The binder covers a mostly helical surface of a Clostridia acyl carrier protein, where aspartates and glutamates lie among a few nonpolar side chains.

Target sequence: MVLEKVKHILAEQFDVEEDNITAEMSIADDLGADSLDVVDLLMSIEDEFEIEVPDGEVDNIKTVGDLVNYIEEHM

Starting antibody Fv: VH: QVQLVQSGAEVKKPGASVKVSCKGSGYDFDKYKHHWVRQAPGQRLEWIGEISLYFDKTRYNQKFKGRVTLTVDISASTAYMELSSLRSEDTAVYYCARFSYRTNALQIWGQGTLVTVSS VL: DVVMTQSPLSLPVTPGEPASISCRSSQSPVIPWRQRLFNWYLQKPGQSPQLLIYGISNRLSGVPDRFSGSGSGTDFTLKISRVEAEDVGVYYCMQYLQGLFTFGQGTKVEIK

The two are predicted to dock like this:
């Protein structure tokens, strides 16, 4: 499932327990991501799911759930 | 303790095949992707490919496509690299490495396996 | 094909002196931030490579702060502010670009 794979990447990148990650969590506020962390995350996501995230879409991806929905719509 | 332990040195004739193993411990082996890199004597590091069962992906450096096969045995927590139709220029130390999303880099390396191809 | 070119290839350094290693990529990613898939590795004599710097400038935990990375576009630099005996070995840059991990030729750092 896309959500579980996204949680695995997030857990390793941000050094948090995978089971504590929920779709409602804010990538910036709850996981503490700065702009470089978001770039690194999106590069991992693009590579693993073989998708592209254009600059115009980055502002629409604020929560873990937003990221999962984007992936599911474009994979 | 995250660790990668590779099989021992091999000596092969041209035209043969070699299969190098890389046993991982200290992590959920099936959730991580593993890379293979080689280093011929006195030469730079050269990426061979990667395998991820978790993302159902295997990618090869095109230089080796058709001669290299990467596999994983989850029950043994072991990755394998098989290289066929060996040539003298395939003489190298072969490394496995585990990718880390924290660094987006090859953070954990095996000890290396010397493969010697001589006629 | 992506080619990574390091300079110098051999770098003898007096202990306590600075060292600087240059790495140039033959290509730049179309999307600029993808250049961040750029790393530095050290291979000490008789050992496997070890990660030093990731994301151009981030030190891996446990790497001394005398190591610093920088760069953008096609030009990247690793600096060692004061070389110590334990820093000897071959330094490799590496970039992930177009689905390919590409290493530089290596820079051999030795104490003279």
């Amino acid at each position: 499932m896309v959500l579980e794979k996204v949680k695995h990447i997030l857990a390793e990148q941000f050094d948090v327990e995978e089971d504590n990650i929920t779709a409602e969590m804010s990538i910036a506020d709850d996981l503490g991501a700065d702009s470089l962390d978001v770039v690194d995350l999106l590069m991992s996501i693009e590579d693993e799911f073989e998708i592209e995230v254009p600059d115009g879409e980055v502002d629409n991806i604020k929560t873990v759930g937003d990221l999962v929905n984007y992936i599911e719509e474009h994979m | 303790q995250v660790q990668l332990v590779q099989s021992g040195a091999e000596v092969k004739k041209p035209g043969a095949s070699v299969k190098v193993s890389c046993k991982g411990s200290g992590y959920d082996f099936d959730k991580y992707k593993h890379h293979w890199v080689r280093q011929a004597p006195g030469q730079r590091l050269e990426w061979i490919g990667e395998i991820s069962l978790y993302f159902d992906k295997t990618r090869y450096n095109q230089k080796f496509k058709g001669r290299v096969t990467l596999t994983v045995d989850i029950s043994a927590s072991t990755a394998y690299m098989e290289l066929s139709s060996l040539r003298s220029e395939d003489t190298a130390v072969y490394y496995c490495a585990r990718f880390s999303y924290r660094t987006n880099a090859l953070q954990i390396w095996g000890q290396g396996t010397l493969v010697t191809v001589s006629s | 094909d992506v080619v990574m070119t390091q300079s110098p290839l051999s770098l003898p350094v007096t202990p306590g002196e600075p060292a600087s290693i240059s790495c140039r990529s033959s290509q730049s990613p179309v999307i600029p931030w993808r250049q961040r898939l750029f790393n530095w590795y050290l291979q000490k004599p008789g050992q496997s490579p070890q990660l030093l710097i990731y994301g151009i400038s981030n030190r891996l935990s446990g790497v001394p702060d005398r190591f610093s990375g920088s760069g953008s576009g096609t030009d990247f630099t690793l600096k060692i502010s004061r070389v110590e005996a334990e820093d000897v070995g071959v330094y490799y840059c590496m970039q992930y670009l177009q689905g390919l991990f590409t290493f530089g030729q290596g820079t051999k750092v030795e104490i003279k």

Every complex described here is a model, and every outcome is computed rather than measured. Numbering runs sequentially along each chain, not by an antibody scheme. Binder residues are marked heavy or light; all others belong to the target.

## Round 1

Light Arg34 forms a salt bridge with target Glu46. If I mutate light arginine 34 to valine, does binding go down?

Prediction: Yes, it drops sharply. The variant has no reliable modeled pose, but losing the charge pair is a likely cause.

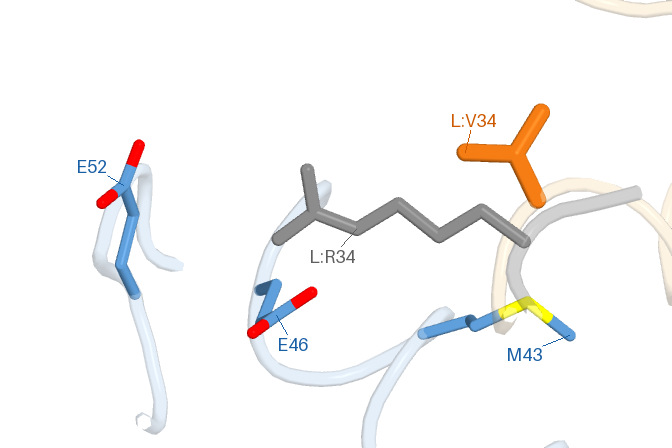
Light arginine 34 to valine, overlaid on the earlier pose, with the old side chain gray, the new one orange, and target Met43, Glu46 and Glu52 blue. Each close-up shows one of several predicted models, with close polar atoms joined by dashes; only those that persist from model to model count as bonds in the text.

## Round 2

Heavy Phe55 rests against target Lys5, Ile9, Glu48 and Phe49. How does mutating heavy phenylalanine 55 to histidine affect binding?

Prediction: The variant binds far more weakly than the current lead, and its placement is uncertain. A smaller, polar ring probably suits this partly greasy patch poorly.

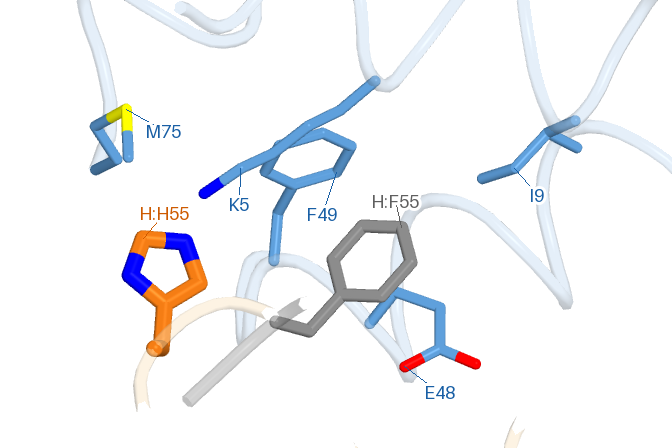
Heavy phenylalanine 55 to histidine, overlaid near target Lys5, Ile9 and Phe49.

## Round 3

Light Tyr96 lies against target Asp47 and hydrogen-bonds to it. Is light tyrosine 96 to threonine a neutral change?

Prediction: No, it is detrimental. No dependable pose emerges; threonine keeps a hydroxyl but is presumably too short to reach Asp47.

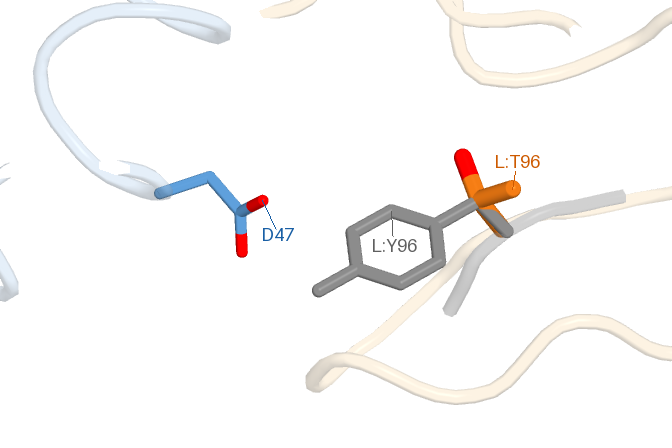
Light tyrosine 96 to threonine, overlaid near target Asp47.

## Round 4

Heavy Arg102 pairs with target Asp15, while light Phe101 makes no consistent contact. If I introduce heavy arginine 102 to glycine and light phenylalanine 101 to tyrosine, does binding go down?

Prediction: No, it goes up, and both mutations enter the current lead. Heavy Gly102 only grazes Glu12 and Gln13, light Tyr101 has no lasting contact, and heavy Ser100 loses its hydrogen bond to Glu12. These contacts do not explain the gain, and neither mutation can be credited alone.

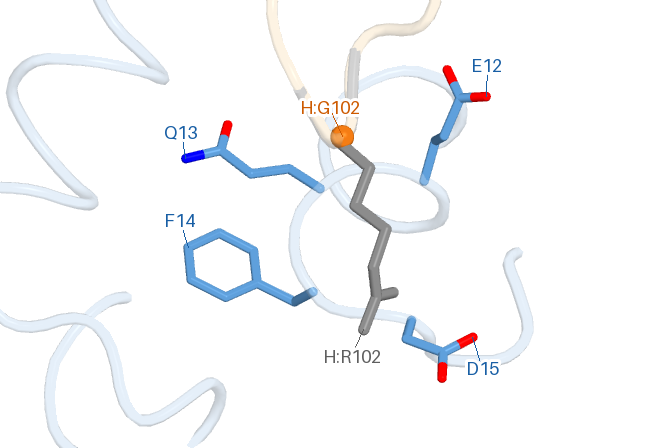
Heavy arginine 102 to glycine, near target Glu12, Gln13 and Asp15.

## Round 5

Heavy Asn104 hydrogen-bonds to target Ser44 and the Asp40 backbone. How does the heavy asparagine 104 to aspartate variant compare with the current lead?

Prediction: It binds much more weakly. The Ser44 bond survives, but the new carboxylate sits near Asp40 and probably repels it. Light Trp33 also loses a hydrogen bond to Asp55.

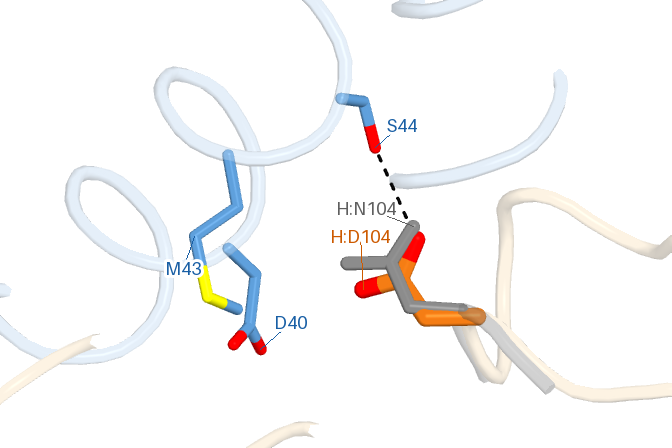
Heavy asparagine 104 to aspartate, near target Asp40, Met43 and Ser44.

## Round 6

Heavy Phe99 has no regular contact with the target. Is heavy phenylalanine 99 to leucine neutral for binding?

Prediction: No, it hurts. Leucine makes no consistent contact either, and added packing elsewhere does not explain the decline. The ring may help support its loop.

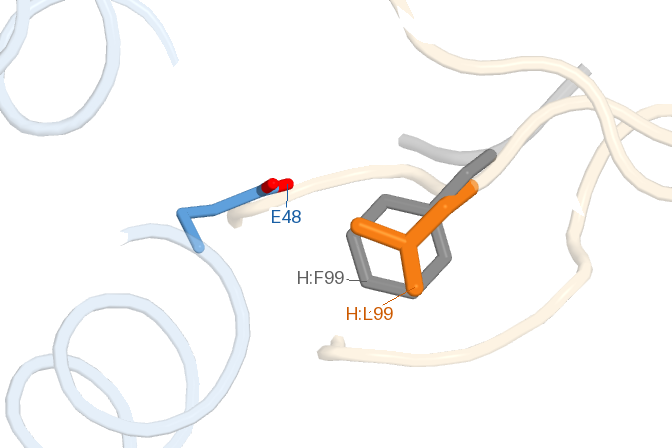
Heavy phenylalanine 99 to leucine, with target Glu48.

## Round 7

Heavy Phe55 covers the patch around target Ile9, and light Arg34 pairs with Glu46. If I combine heavy phenylalanine 55 to valine with light arginine 34 to asparagine, does binding fall?

Prediction: Yes, steeply, with no trustworthy pose. Losing the aromatic packing and losing the salt bridge may both contribute.

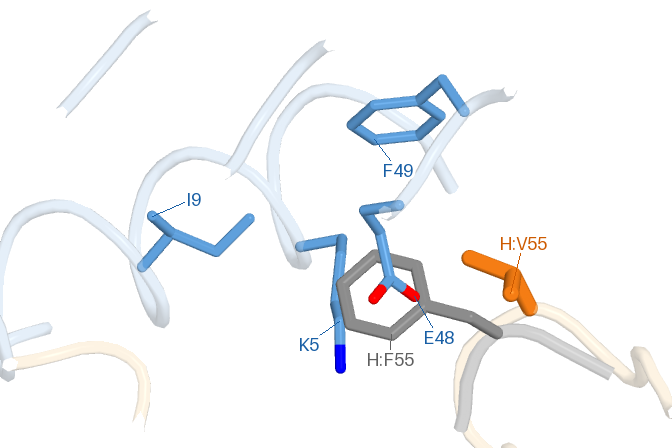
Heavy phenylalanine 55 to valine, with target Lys5, Ile9 and Phe49.

## Round 8

Heavy Tyr101 nestles among target His8, Ile9, Glu12, Ser44 and Glu48, with a hydrogen bond to Glu48 and a backbone one to Glu12. Light Arg36 touches Leu36 and Met43 and pairs with Asp40. Is heavy tyrosine 101 to phenylalanine plus light arginine 36 to lysine neutral?

Prediction: No, it is detrimental. The ring keeps most of its packing but loses both hydrogen bonds, the lysine holds no steady contact, and heavy Arg98 loses its bridge to Glu12. Either conservative mutation could be responsible.

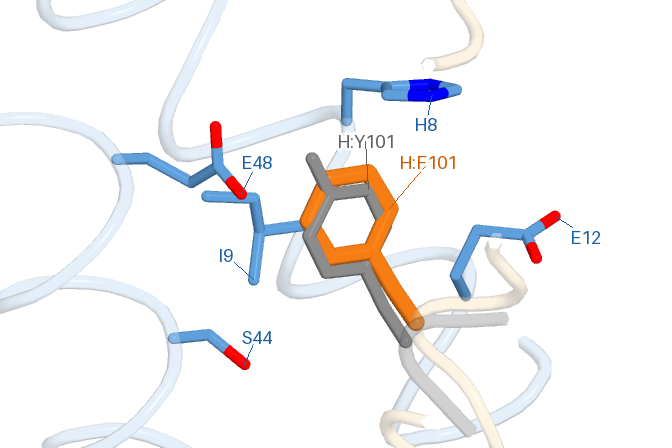
Heavy tyrosine 101 to phenylalanine, near target Glu12, Ser44 and Glu48.

## Round 9

Heavy Arg98 forms a salt bridge with target Glu12. How does the heavy arginine 98 to lysine variant bind?

Prediction: About as well as the current lead, which stays unchanged. Lysine merely brushes Glu12, but heavy Ser100 regains its hydrogen bond there, perhaps compensating.

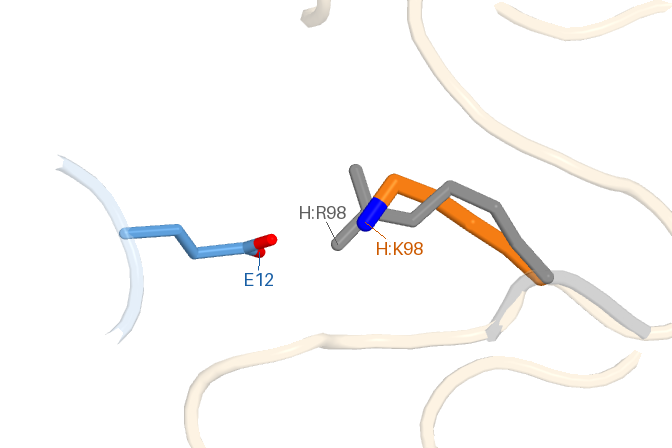
Heavy arginine 98 to lysine, near target Glu12.

## Round 10

Heavy Tyr101 spans the surface between target Glu12 and Glu48, bonding to both. If I mutate heavy tyrosine 101 to alanine, does binding go down?

Prediction: Yes, by a large margin. The pose is uncertain, but a methyl group is unlikely to replace the ring's broad packing and cannot bond to Glu48.

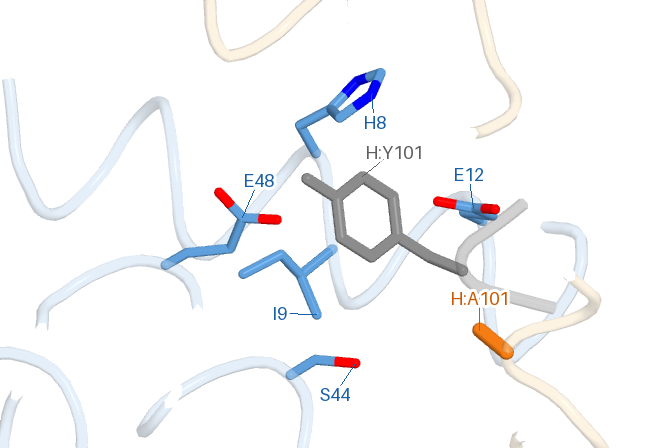
Heavy tyrosine 101 to alanine, with target Ile9, Glu12 and Glu48.

## Round 11

Heavy Tyr101 bonds to target Glu12 and Glu48, and light Arg36 to Asp40. Is heavy tyrosine 101 to glutamate plus light arginine 36 to glutamate neutral?

Prediction: No, it is strongly detrimental, and the model finds no convincing placement. Both new carboxylates would face acidic residues, so repulsion probably compounds the lost contacts.

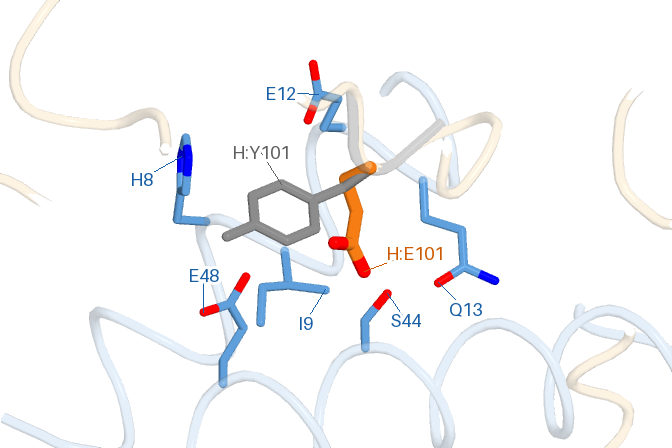
Heavy tyrosine 101 to glutamate, overlaid near target Glu12, Ser44 and Glu48.

## Round 12

Heavy Phe55 contacts target Lys5, Ile9, Glu48 and Phe49. How does the heavy phenylalanine 55 to methionine variant compare with the current lead?

Prediction: It binds more weakly. Methionine retains only Lys5 and Ile9, and light Arg36 loses its Asp40 bridge. Together with the histidine result, this suggests the patch prefers a side chain both nonpolar and flat.

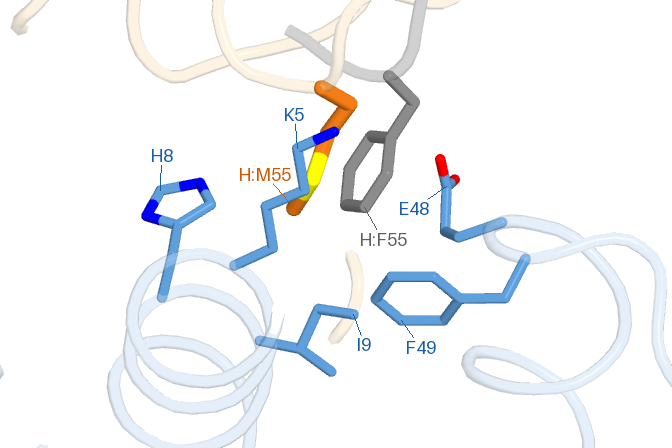
Heavy phenylalanine 55 to methionine, with target Lys5, Ile9, Glu48 and Phe49.

## Round 13

Heavy Lys57 pairs with target Glu48, touches Glu50 and bonds to the Asp47 backbone; light Arg36 pairs with Asp40. If I introduce heavy lysine 57 to glycine and light arginine 36 to glutamine, does binding drop?

Prediction: Yes, greatly, leaving no reliable pose. Removing two positive charges opposite acidic residues is the likely cause, though their shares cannot be separated.

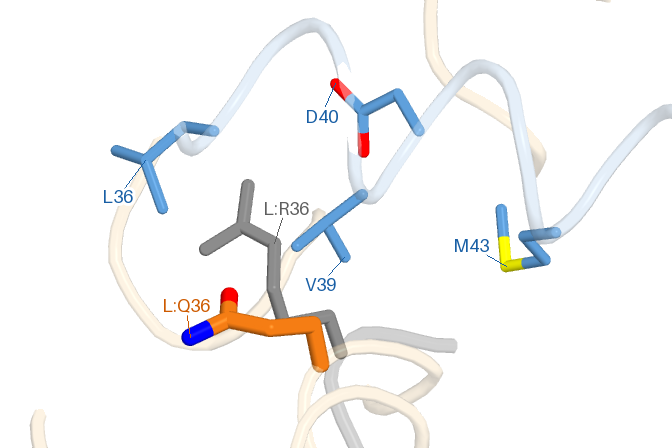
Light arginine 36 to glutamine, with target Leu36, Asp40 and Met43.

## Round 14

Light Trp33 lies against target Val39, Leu42, Met43 and Glu46 and hydrogen-bonds to Asp55. Is light tryptophan 33 to arginine neutral?

Prediction: No, it is beneficial, and it joins the current lead. Arginine still touches Val39 and Met43, forms salt bridges with Glu46 and Asp55, and bonds to the Val53 backbone. Its long stem apparently preserves enough packing while its charged tip engages the acids.

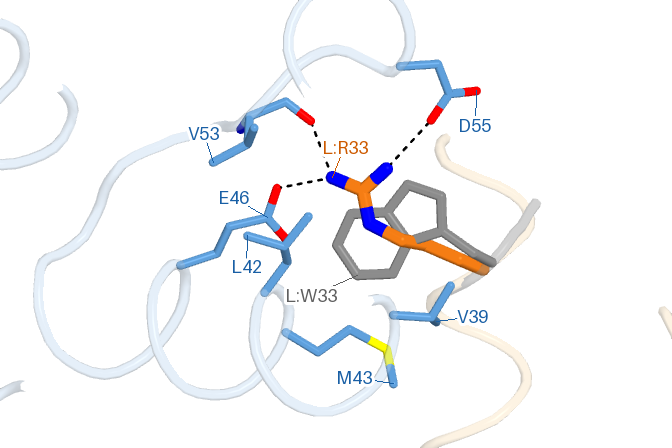
Light tryptophan 33 to arginine, near target Met43, Glu46, Val53 and Asp55.

## Round 15

Heavy Ser52 makes no sustained target contact. How does the heavy serine 52 to asparagine variant bind?

Prediction: More tightly than the current lead, which it replaces. Heavy Asn52 hydrogen-bonds to Glu48, probably because the longer amide crosses a gap that serine cannot.

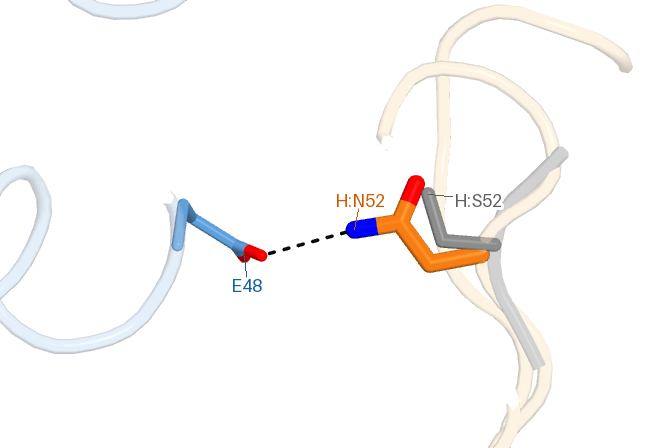
Heavy serine 52 to asparagine, near target Glu48.

## Round 16

Heavy Ser100 only skims target Glu12. If I mutate heavy serine 100 to threonine, does binding go down?

Prediction: No, it holds roughly steady, and the mutation is not kept. Threonine rests against Glu12, but this small contact seems to add little.

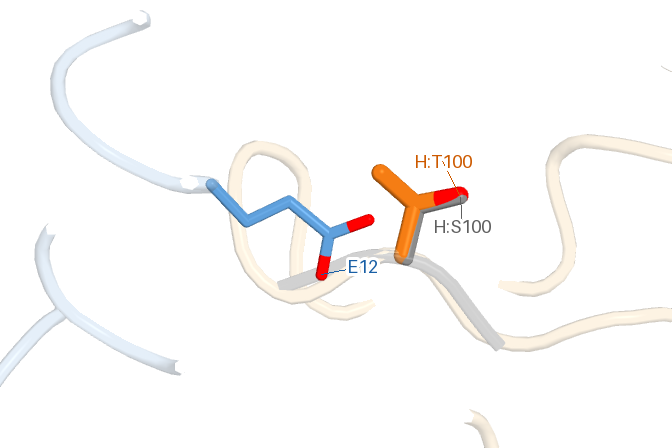
Heavy serine 100 to threonine, near target Glu12.

## Round 17

Light Arg36 now touches target Leu36 and pairs with Asp40. How does the light arginine 36 to leucine variant compare with the current lead?

Prediction: It binds more weakly. Leucine settles against Met43 instead, and heavy Tyr54 loses a backbone hydrogen bond to Lys5. Nonpolar contact apparently cannot replace the salt bridge.

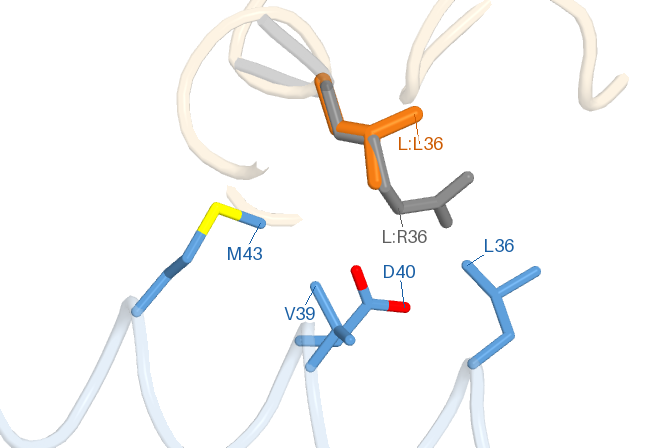
Light arginine 36 to leucine, with target Leu36, Asp40 and Met43.

## Round 18

Heavy Lys33 forms salt bridges with target Asp47 and Glu48. Is heavy lysine 33 to serine neutral?

Prediction: No, it is highly detrimental. Serine makes no lasting contact, heavy Glu50 ends up near target Asp47, and other salt bridges shift or break. The lysine probably both holds the target's acids and offsets the binder's own negative charge.

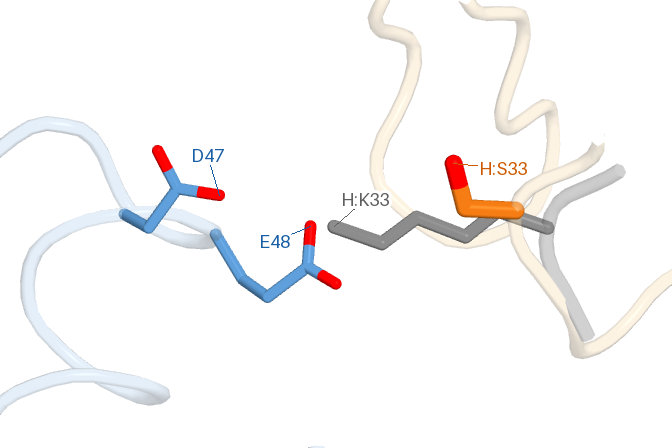
Heavy lysine 33 to serine, with target Asp47 and Glu48.

## The resulting design

The best design is the lead from round 15, predicted to bind far better than the start, with a confidently modeled interface. It carries heavy serine 52 to asparagine, heavy arginine 102 to glycine, light tryptophan 33 to arginine and light phenylalanine 101 to tyrosine.

Final sequence: VH: QVQLVQSGAEVKKPGASVKVSCKGSGYDFDKYKHHWVRQAPGQRLEWIGEINLYFDKTRYNQKFKGRVTLTVDISASTAYMELSSLRSEDTAVYYCARFSYGTNALQIWGQGTLVTVSS VL: DVVMTQSPLSLPVTPGEPASISCRSSQSPVIPRRQRLFNWYLQKPGQSPQLLIYGISNRLSGVPDRFSGSGSGTDFTLKISRVEAEDVGVYYCMQYLQGLYTFGQGTKVEIK

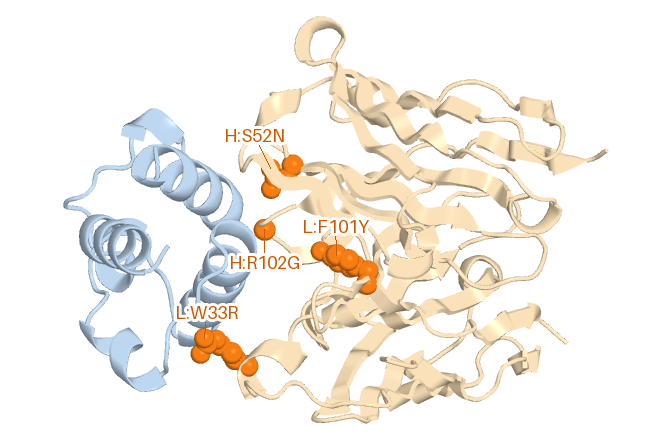
The whole final complex, with the target pale blue, the binder pale orange and the mutated side chains as orange spheres.

## What does this target want?

The predictions favor long, positive side chains placed against particular acids: heavy Lys33 at Asp47 and Glu48, light Arg33 and light Arg34 at Glu46, and light Arg36 at Asp40. Heavy Lys57 and heavy Arg59 extend this modeled network, though neither is tested alone. Not every salt bridge is needed, since the lead sheds the one to Asp15.

They also favor two aromatic anchors, heavy Phe55 over Ile9 and Phe49 and heavy Tyr101 between Glu12 and Glu48. Neutral hydrogen-bond donors with enough reach complete the site: heavy Asn52, heavy Asn104 and light Tyr96.

They disfavor adding carboxylates opposite the target's acids, shrinking or replacing the anchoring rings, swapping heavy Phe99 for leucine, and trading the key lysines and arginines for short or nonpolar side chains.